The target is a PIN domain-containing protein from Streptomycetaceae, and the sequence here may be just one domain of it. Its binding site combines loops with parts of helices and strands, and faces an antibody Fv with a heavy chain (HC) and a light chain (LC).

Target: MIILDTSAVTALASGHKALNALAVNVTASGDRLLVPALCLAQAEADHSGASRAVLGYPCTEVEPLGQIDAPAVGTMFRDGYGGIDTCHALYTALRRTGTGGMPILLTDDENRYPPGILAIGIDTPGMLGFH

Starting design: VH: QVQLQQSGAELVKPGASVKLSCKASGYTSITDSYYWVKQRPGQGLEWIGEIFLFLNIINFNEKFKSKATLTVDKSSSTAYMQLSSLTSEDSAVYYCTRTNDEIYWGQGTLVTVSA VL: DIQMTQSPASLSVSVGETVTITCRASENIILLLAWYQQKQGKSPQLLVYAASFLADGVPSRFSGSGSGTQYSLKINSLQSEDFGSYYCQHHDYKLSTFGGGTKLEIK

Every structure and outcome here is a computed prediction, judged at the interface, and none is measured. Numbering runs sequentially along each chain. Binder residues carry HC or LC, and all others are the target's. Each design modifies the best so far, the incumbent.

The first design swaps LC leucine 31 to isoleucine, at a CDR-L1 position with no steady target contact. Predicted binding goes up, and this becomes the incumbent. LC Ile31 packs against Leu94, although LC Ile30 loses Ile117. Branching nearer the backbone probably brings hydrophobic surface within reach of the target helix.

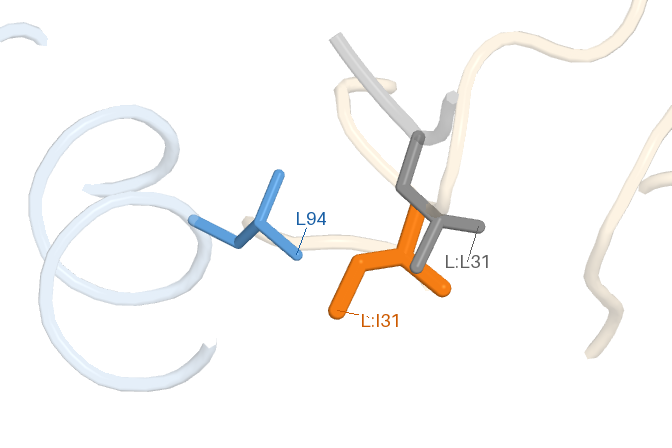
LC leucine 31 to isoleucine beside Leu94, with the old side chain gray, the new one orange and target residues blue. In every panel, a dashed line is a polar contact in that particular model; some don't hold up in repeat predictions, and the text doesn't count them.

Next comes HC threonine 31 to lysine in CDR-H1. The threonine hydrogen-bonds to the Met1 backbone and rests against Ile2 and Ile104. The binder is predicted to hold on far more loosely than the incumbent, which stays. The lysine cannot be placed reliably, but a long, charged chain plausibly suits this partly hydrophobic spot poorly.

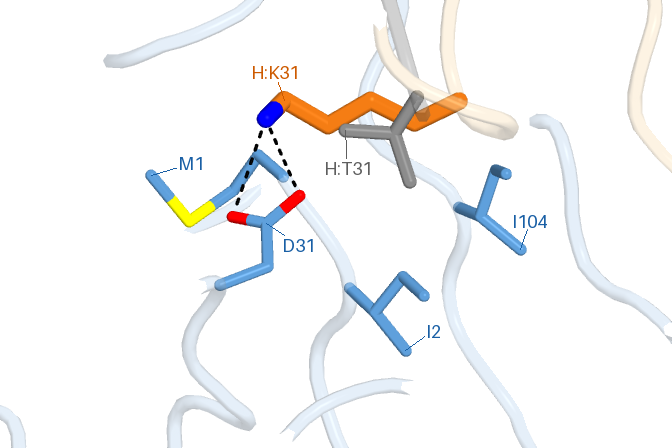
HC threonine 31 to lysine, with Met1, Ile2, Asp31 and Ile104.

This design pairs HC isoleucine 30 to valine with LC leucine 32 to tyrosine. The isoleucine's backbone bonds to Asp31, while the leucine touches Leu94 and Thr97. Predicted binding is worse than the incumbent's, so neither swap is kept. The valine trades that bond for contact with Phe130. The tyrosine adds Gly116 and Ile117, hydrogen-bonding to the Gly116 backbone, and HC Asp101 gains a salt bridge with Arg96. These gains leave the decline unexplained.

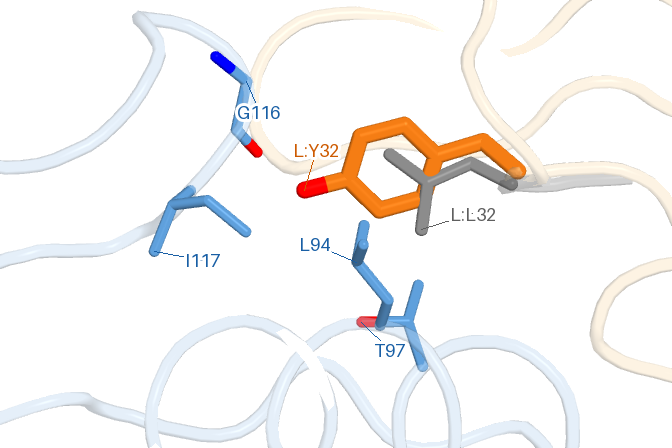
LC leucine 32 to tyrosine, with Leu94, Thr97, Gly116 and Ile117.

Now both CDR3 loops change, through HC isoleucine 103 to valine and LC histidine 91 to asparagine. The isoleucine pairs backbones with Thr99 and touches Gly100, and the histidine lies against Met102. Modelled binding goes down, and the incumbent stands. The valine only packs on Thr99, while the asparagine bonds to the Gly100 backbone. HC Asp101 also loses its backbone bond to Thr99, so a looser grip on this loop may be responsible.

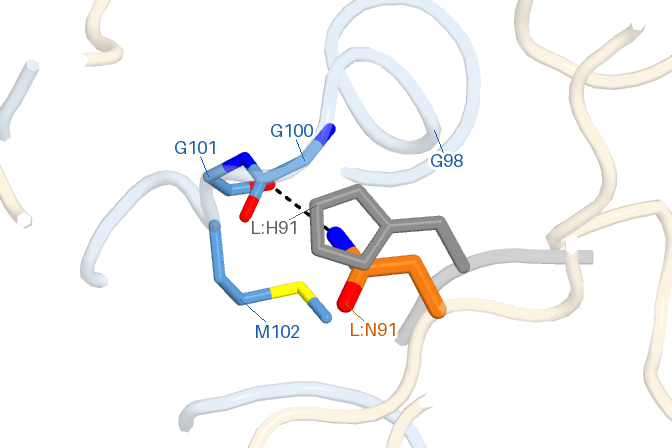
LC histidine 91 to asparagine, with Gly98, Gly100, Gly101 and Met102.

In CDR-L2, the next swap is LC phenylalanine 53 to valine, replacing a ring that covers Ile68 and Arg95. The expected hold is looser than the incumbent's, and the swap is dropped. Valine only grazes Arg95, probably being too short to reach the surface the ring covers.

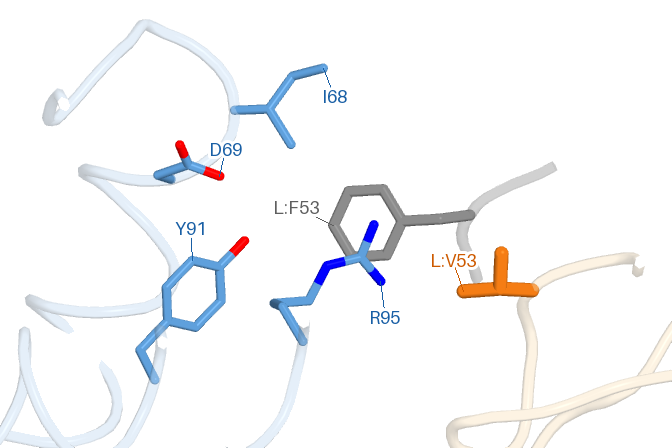
LC phenylalanine 53 to valine, with Ile68, Asp69, Tyr91 and Arg95.

The following design combines LC leucine 32 to arginine with LC histidine 91 to leucine. The old residues touch Leu94 and Thr97, and Met102, respectively. Computed binding is better than the incumbent's, and both swaps carry forward. The arginine keeps the old contacts and bonds to the Gly116 backbone, while LC Leu91 settles against Thr97 and Gly98. Arginine can pack with its stem and donate hydrogen bonds with its tip. Tyrosine bonded to Gly116 too, however, so that bond does not guarantee a gain, and the credit belongs to the pair.

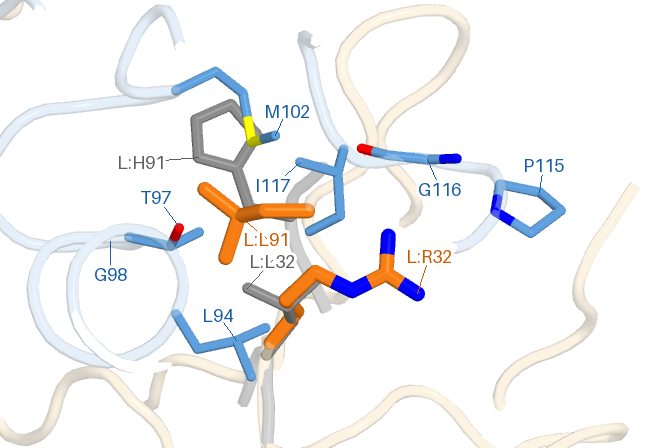
LC leucine 32 to arginine and LC histidine 91 to leucine, with target residues including Leu94, Thr97, Gly98 and Gly116.

Three swaps come together here: HC threonine 99 to serine, HC glutamate 102 to arginine and LC phenylalanine 53 to asparagine. The threonine touches Gly101, the glutamate skims Thr99 and Gly100, and the ring lies on Arg95. Predicted binding falls, leaving the incumbent in place. The serine shifts to Gly100, the arginine brushes Thr99, and the asparagine hardly reaches Arg95. Given the valine result, losing the ring is the likely cost.

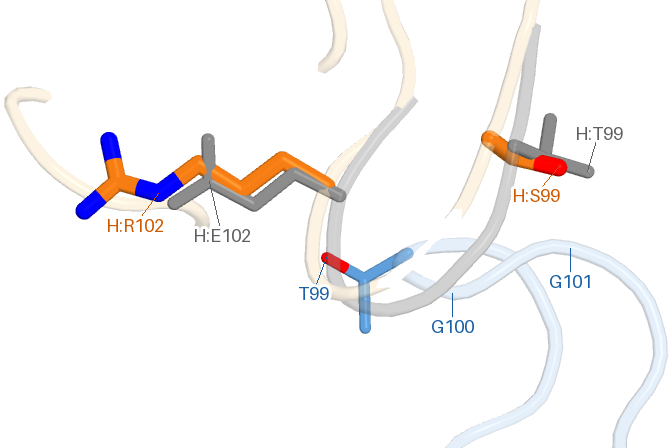
HC threonine 99 to serine and HC glutamate 102 to arginine, with the target's Thr99, Gly100 and Gly101.

LC phenylalanine 53 to asparagine is then tried alone, again replacing the ring on Arg95. The binder is modelled to hold more loosely than the incumbent, which remains. Asparagine makes no lasting contact. This swap is harmful by itself, so the previous decline need not involve the HC swaps.

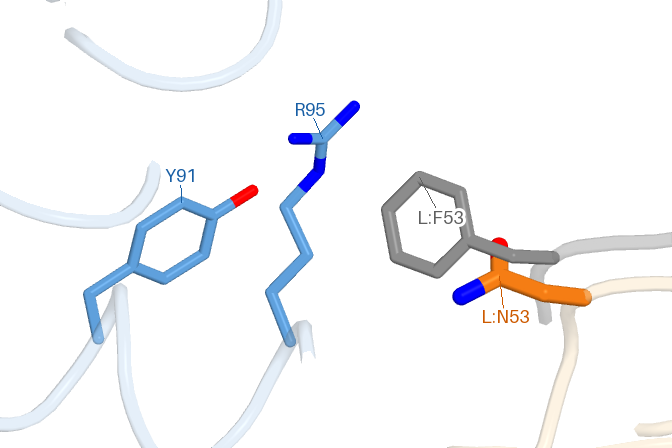
LC phenylalanine 53 to asparagine, with Tyr91 and Arg95.

Another design makes HC phenylalanine 52 to isoleucine, HC glutamate 102 to arginine and LC isoleucine 30 to leucine. The phenylalanine touches Leu118, the glutamate skims Thr99 and Gly100, and the isoleucine sits against Tyr81, Leu94 and Pro114. Expected binding beats the incumbent's, and all three swaps are kept. HC Ile52 only brushes Leu118, HC Arg102 stays peripheral, and LC Leu30 keeps the same partners. LC Arg32 gains Ile117, but other contacts disappear, so the cause is unclear.

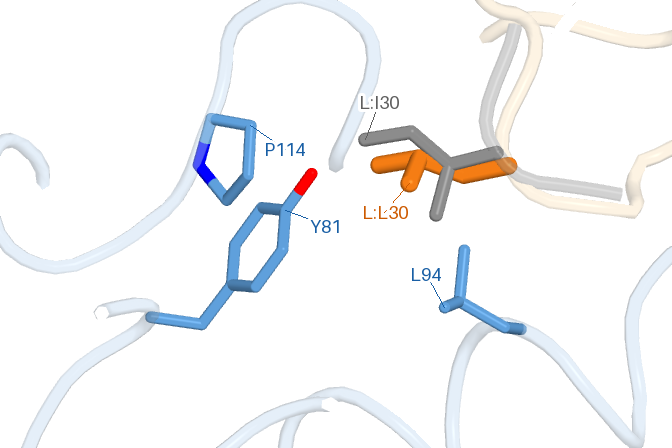
LC isoleucine 30 to leucine, with Tyr81, Leu94 and Pro114.

Next is LC leucine 30 to phenylalanine, in that same niche of Tyr81, Leu94 and Pro114. Predicted binding drops sharply, and the incumbent stays. The ring retains only Tyr81, and LC Arg32 loses Ile117. A niche that accepts leucine or isoleucine seems unable to seat a larger, rigid ring.

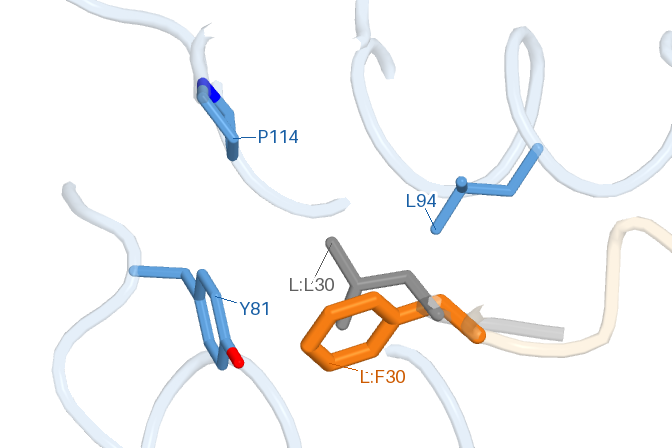
LC leucine 30 to phenylalanine, with Tyr81, Leu94 and Pro114.

HC threonine 99 to serine returns, alongside LC leucine 95 to serine. The threonine now touches Gly100, and the leucine has no steady partner. The computed hold is about as tight as the incumbent's, which is retained. HC Ser99 keeps Gly100 and adds a bond to the Gly101 backbone, while LC Ser95 stays out of contact. The new bond may merely replace one to water.

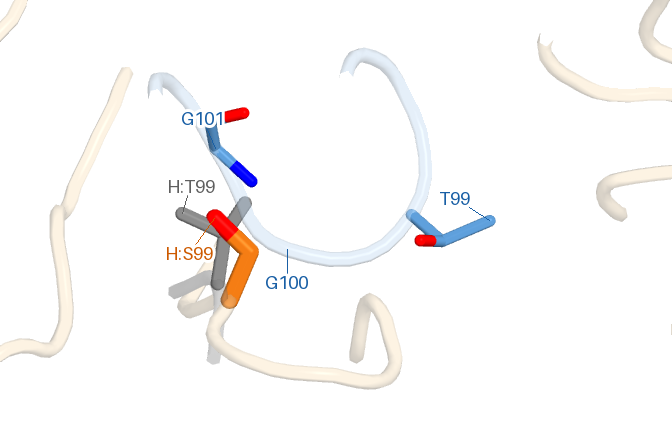
HC threonine 99 to serine, with the target's Thr99, Gly100 and Gly101.

This design carries HC leucine 55 to phenylalanine, HC isoleucine 57 to leucine and HC arginine 102 to leucine. HC Leu55, in CDR-H2, nestles against Ile104, Leu118 and Ile120. The isoleucine has no steady contact, and the arginine skims Thr99 and Gly100. Modelled binding is worse than the incumbent's, so the set is discarded. The ring exchanges Leu118 for Met127, and the two new leucines make little or no contact. A poorer fit at HC 55 is plausible but not isolated.

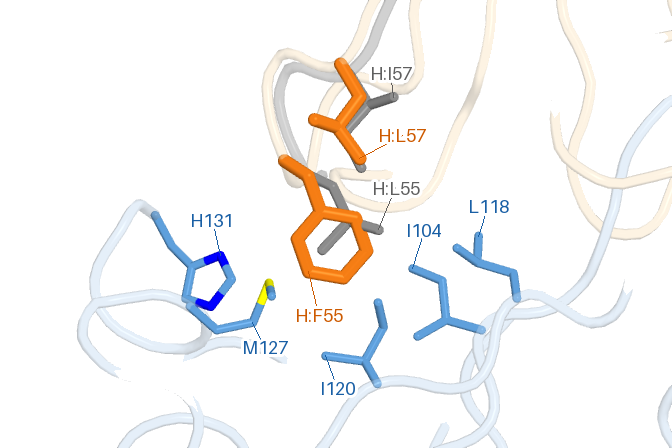
HC leucine 55 to phenylalanine and HC isoleucine 57 to leucine, with target residues including Ile104, Leu118, Ile120 and Met127.

Now come HC leucine 55 to glycine, HC arginine 102 to serine and LC leucine 30 to isoleucine. These replace, in order, the residue on Ile104, Leu118 and Ile120, the one skimming Thr99 and Gly100, and the one beside Tyr81, Leu94 and Pro114. Expected binding goes down, and the incumbent stands. Glycine only grazes Met127 and Gly129, while the other two keep their partners. Vacating the hydrophobic patch is the likeliest cause, though LC Arg32 also loses Ile117.

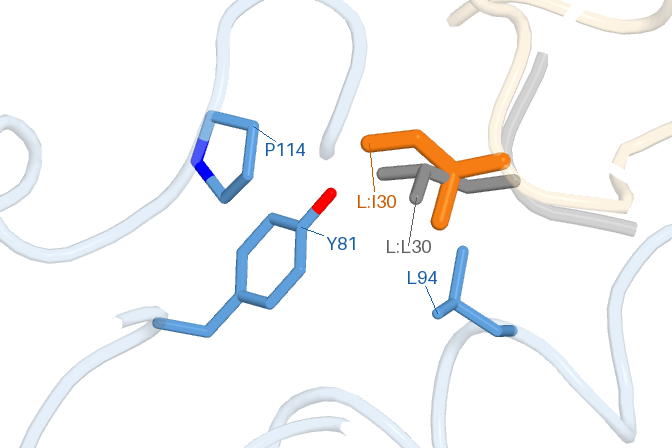
LC leucine 30 to isoleucine, with Tyr81, Leu94 and Pro114.

The next pair is HC isoleucine 103 to glycine and LC phenylalanine 53 to tyrosine. The isoleucine pairs backbones with Thr99, and the ring covers Ile68 and Arg95. The predicted hold is looser than the incumbent's, and neither swap is kept. Tyrosine stays on Arg95 and bonds to Asp69 and Tyr91, but leaves Ile68. Glycine loses the backbone pairing, as valine did. Added loop flexibility could be the cost, though the tyrosine may share the blame.

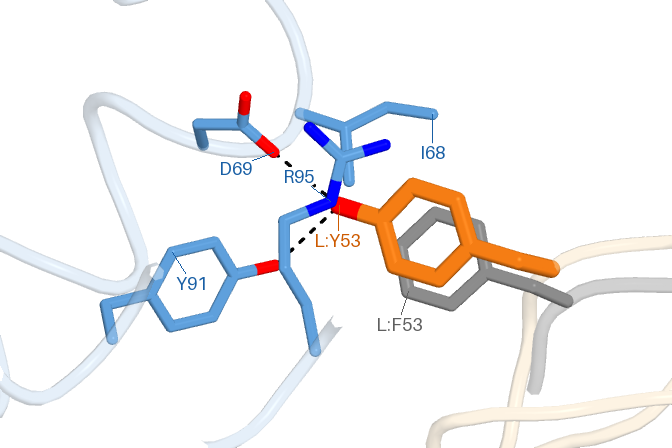
LC phenylalanine 53 to tyrosine, with Ile68, Asp69, Tyr91 and Arg95.

Another design brings HC asparagine 56 to aspartate, HC arginine 102 to aspartate and LC arginine 32 to leucine. The asparagine touches His131, and HC Arg102 skims Thr99 and Gly100. LC Arg32 packs against Leu94, Thr97 and Ile117 and bonds to Gly116. Computed binding is far worse than that of the incumbent, which stays. HC Asp56 leaves His131, and HC Asp102 remains peripheral. LC Leu32 picks up Met102 but loses Ile117 and the Gly116 bond, and LC Tyr93 releases Gly116 too. Losing this loop probably matters, as may the large shift toward negative charge.

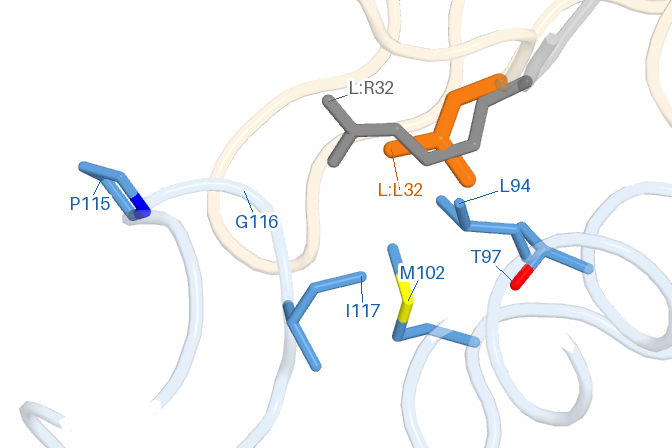
LC arginine 32 to leucine, with target residues including Leu94, Thr97, Met102, Gly116 and Ile117.

The best design overall is the ninth, carrying HC Ile52 and Arg102 with LC Leu30, Ile31, Arg32 and Leu91. It is predicted to bind far better than the start, with a confidently modelled interface.

Final design: VH: QVQLQQSGAELVKPGASVKLSCKASGYTSITDSYYWVKQRPGQGLEWIGEIILFLNIINFNEKFKSKATLTVDKSSSTAYMQLSSLTSEDSAVYYCTRTNDRIYWGQGTLVTVSA VL: DIQMTQSPASLSVSVGETVTITCRASENILIRLAWYQQKQGKSPQLLVYAASFLADGVPSRFSGSGSGTQYSLKINSLQSEDFGSYYCQHLDYKLSTFGGGTKLEIK

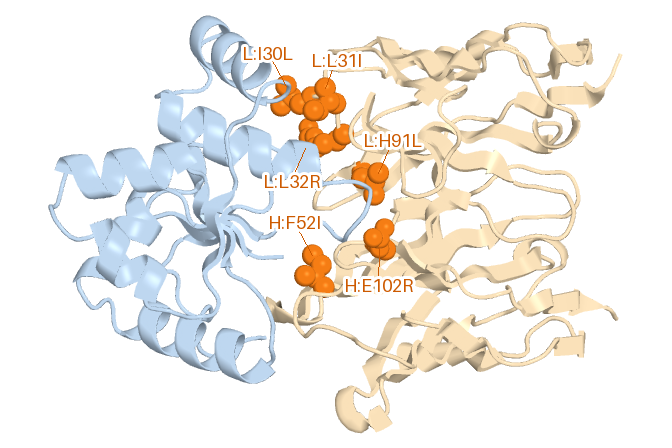
The final complex, with the target pale blue, the binder pale orange and side chains that differ from the start as orange spheres.

Against this target, the predictions favor branched aliphatic residues around Leu94, with leucine at LC 30 and isoleucine at LC 31. They favor LC Arg32 together with LC Leu91, the arginine joining LC Tyr93 in holding the Gly116 backbone. LC 53 does best with a phenylalanine ring over Ile68 and Arg95.

On the heavy chain, the favored design keeps the small, polar HC Thr31 at Met1, sets HC Phe54 and Leu55 on the hydrophobic patch around Ile104, and pairs the backbone of HC Ile103 with the target's Thr99. The clearest things to avoid are lysine at HC 31, phenylalanine at LC 30, and valine or asparagine at LC 53. Resizing HC 55 or shrinking HC 103 also looks unfavorable, though those swaps are only tested in combination.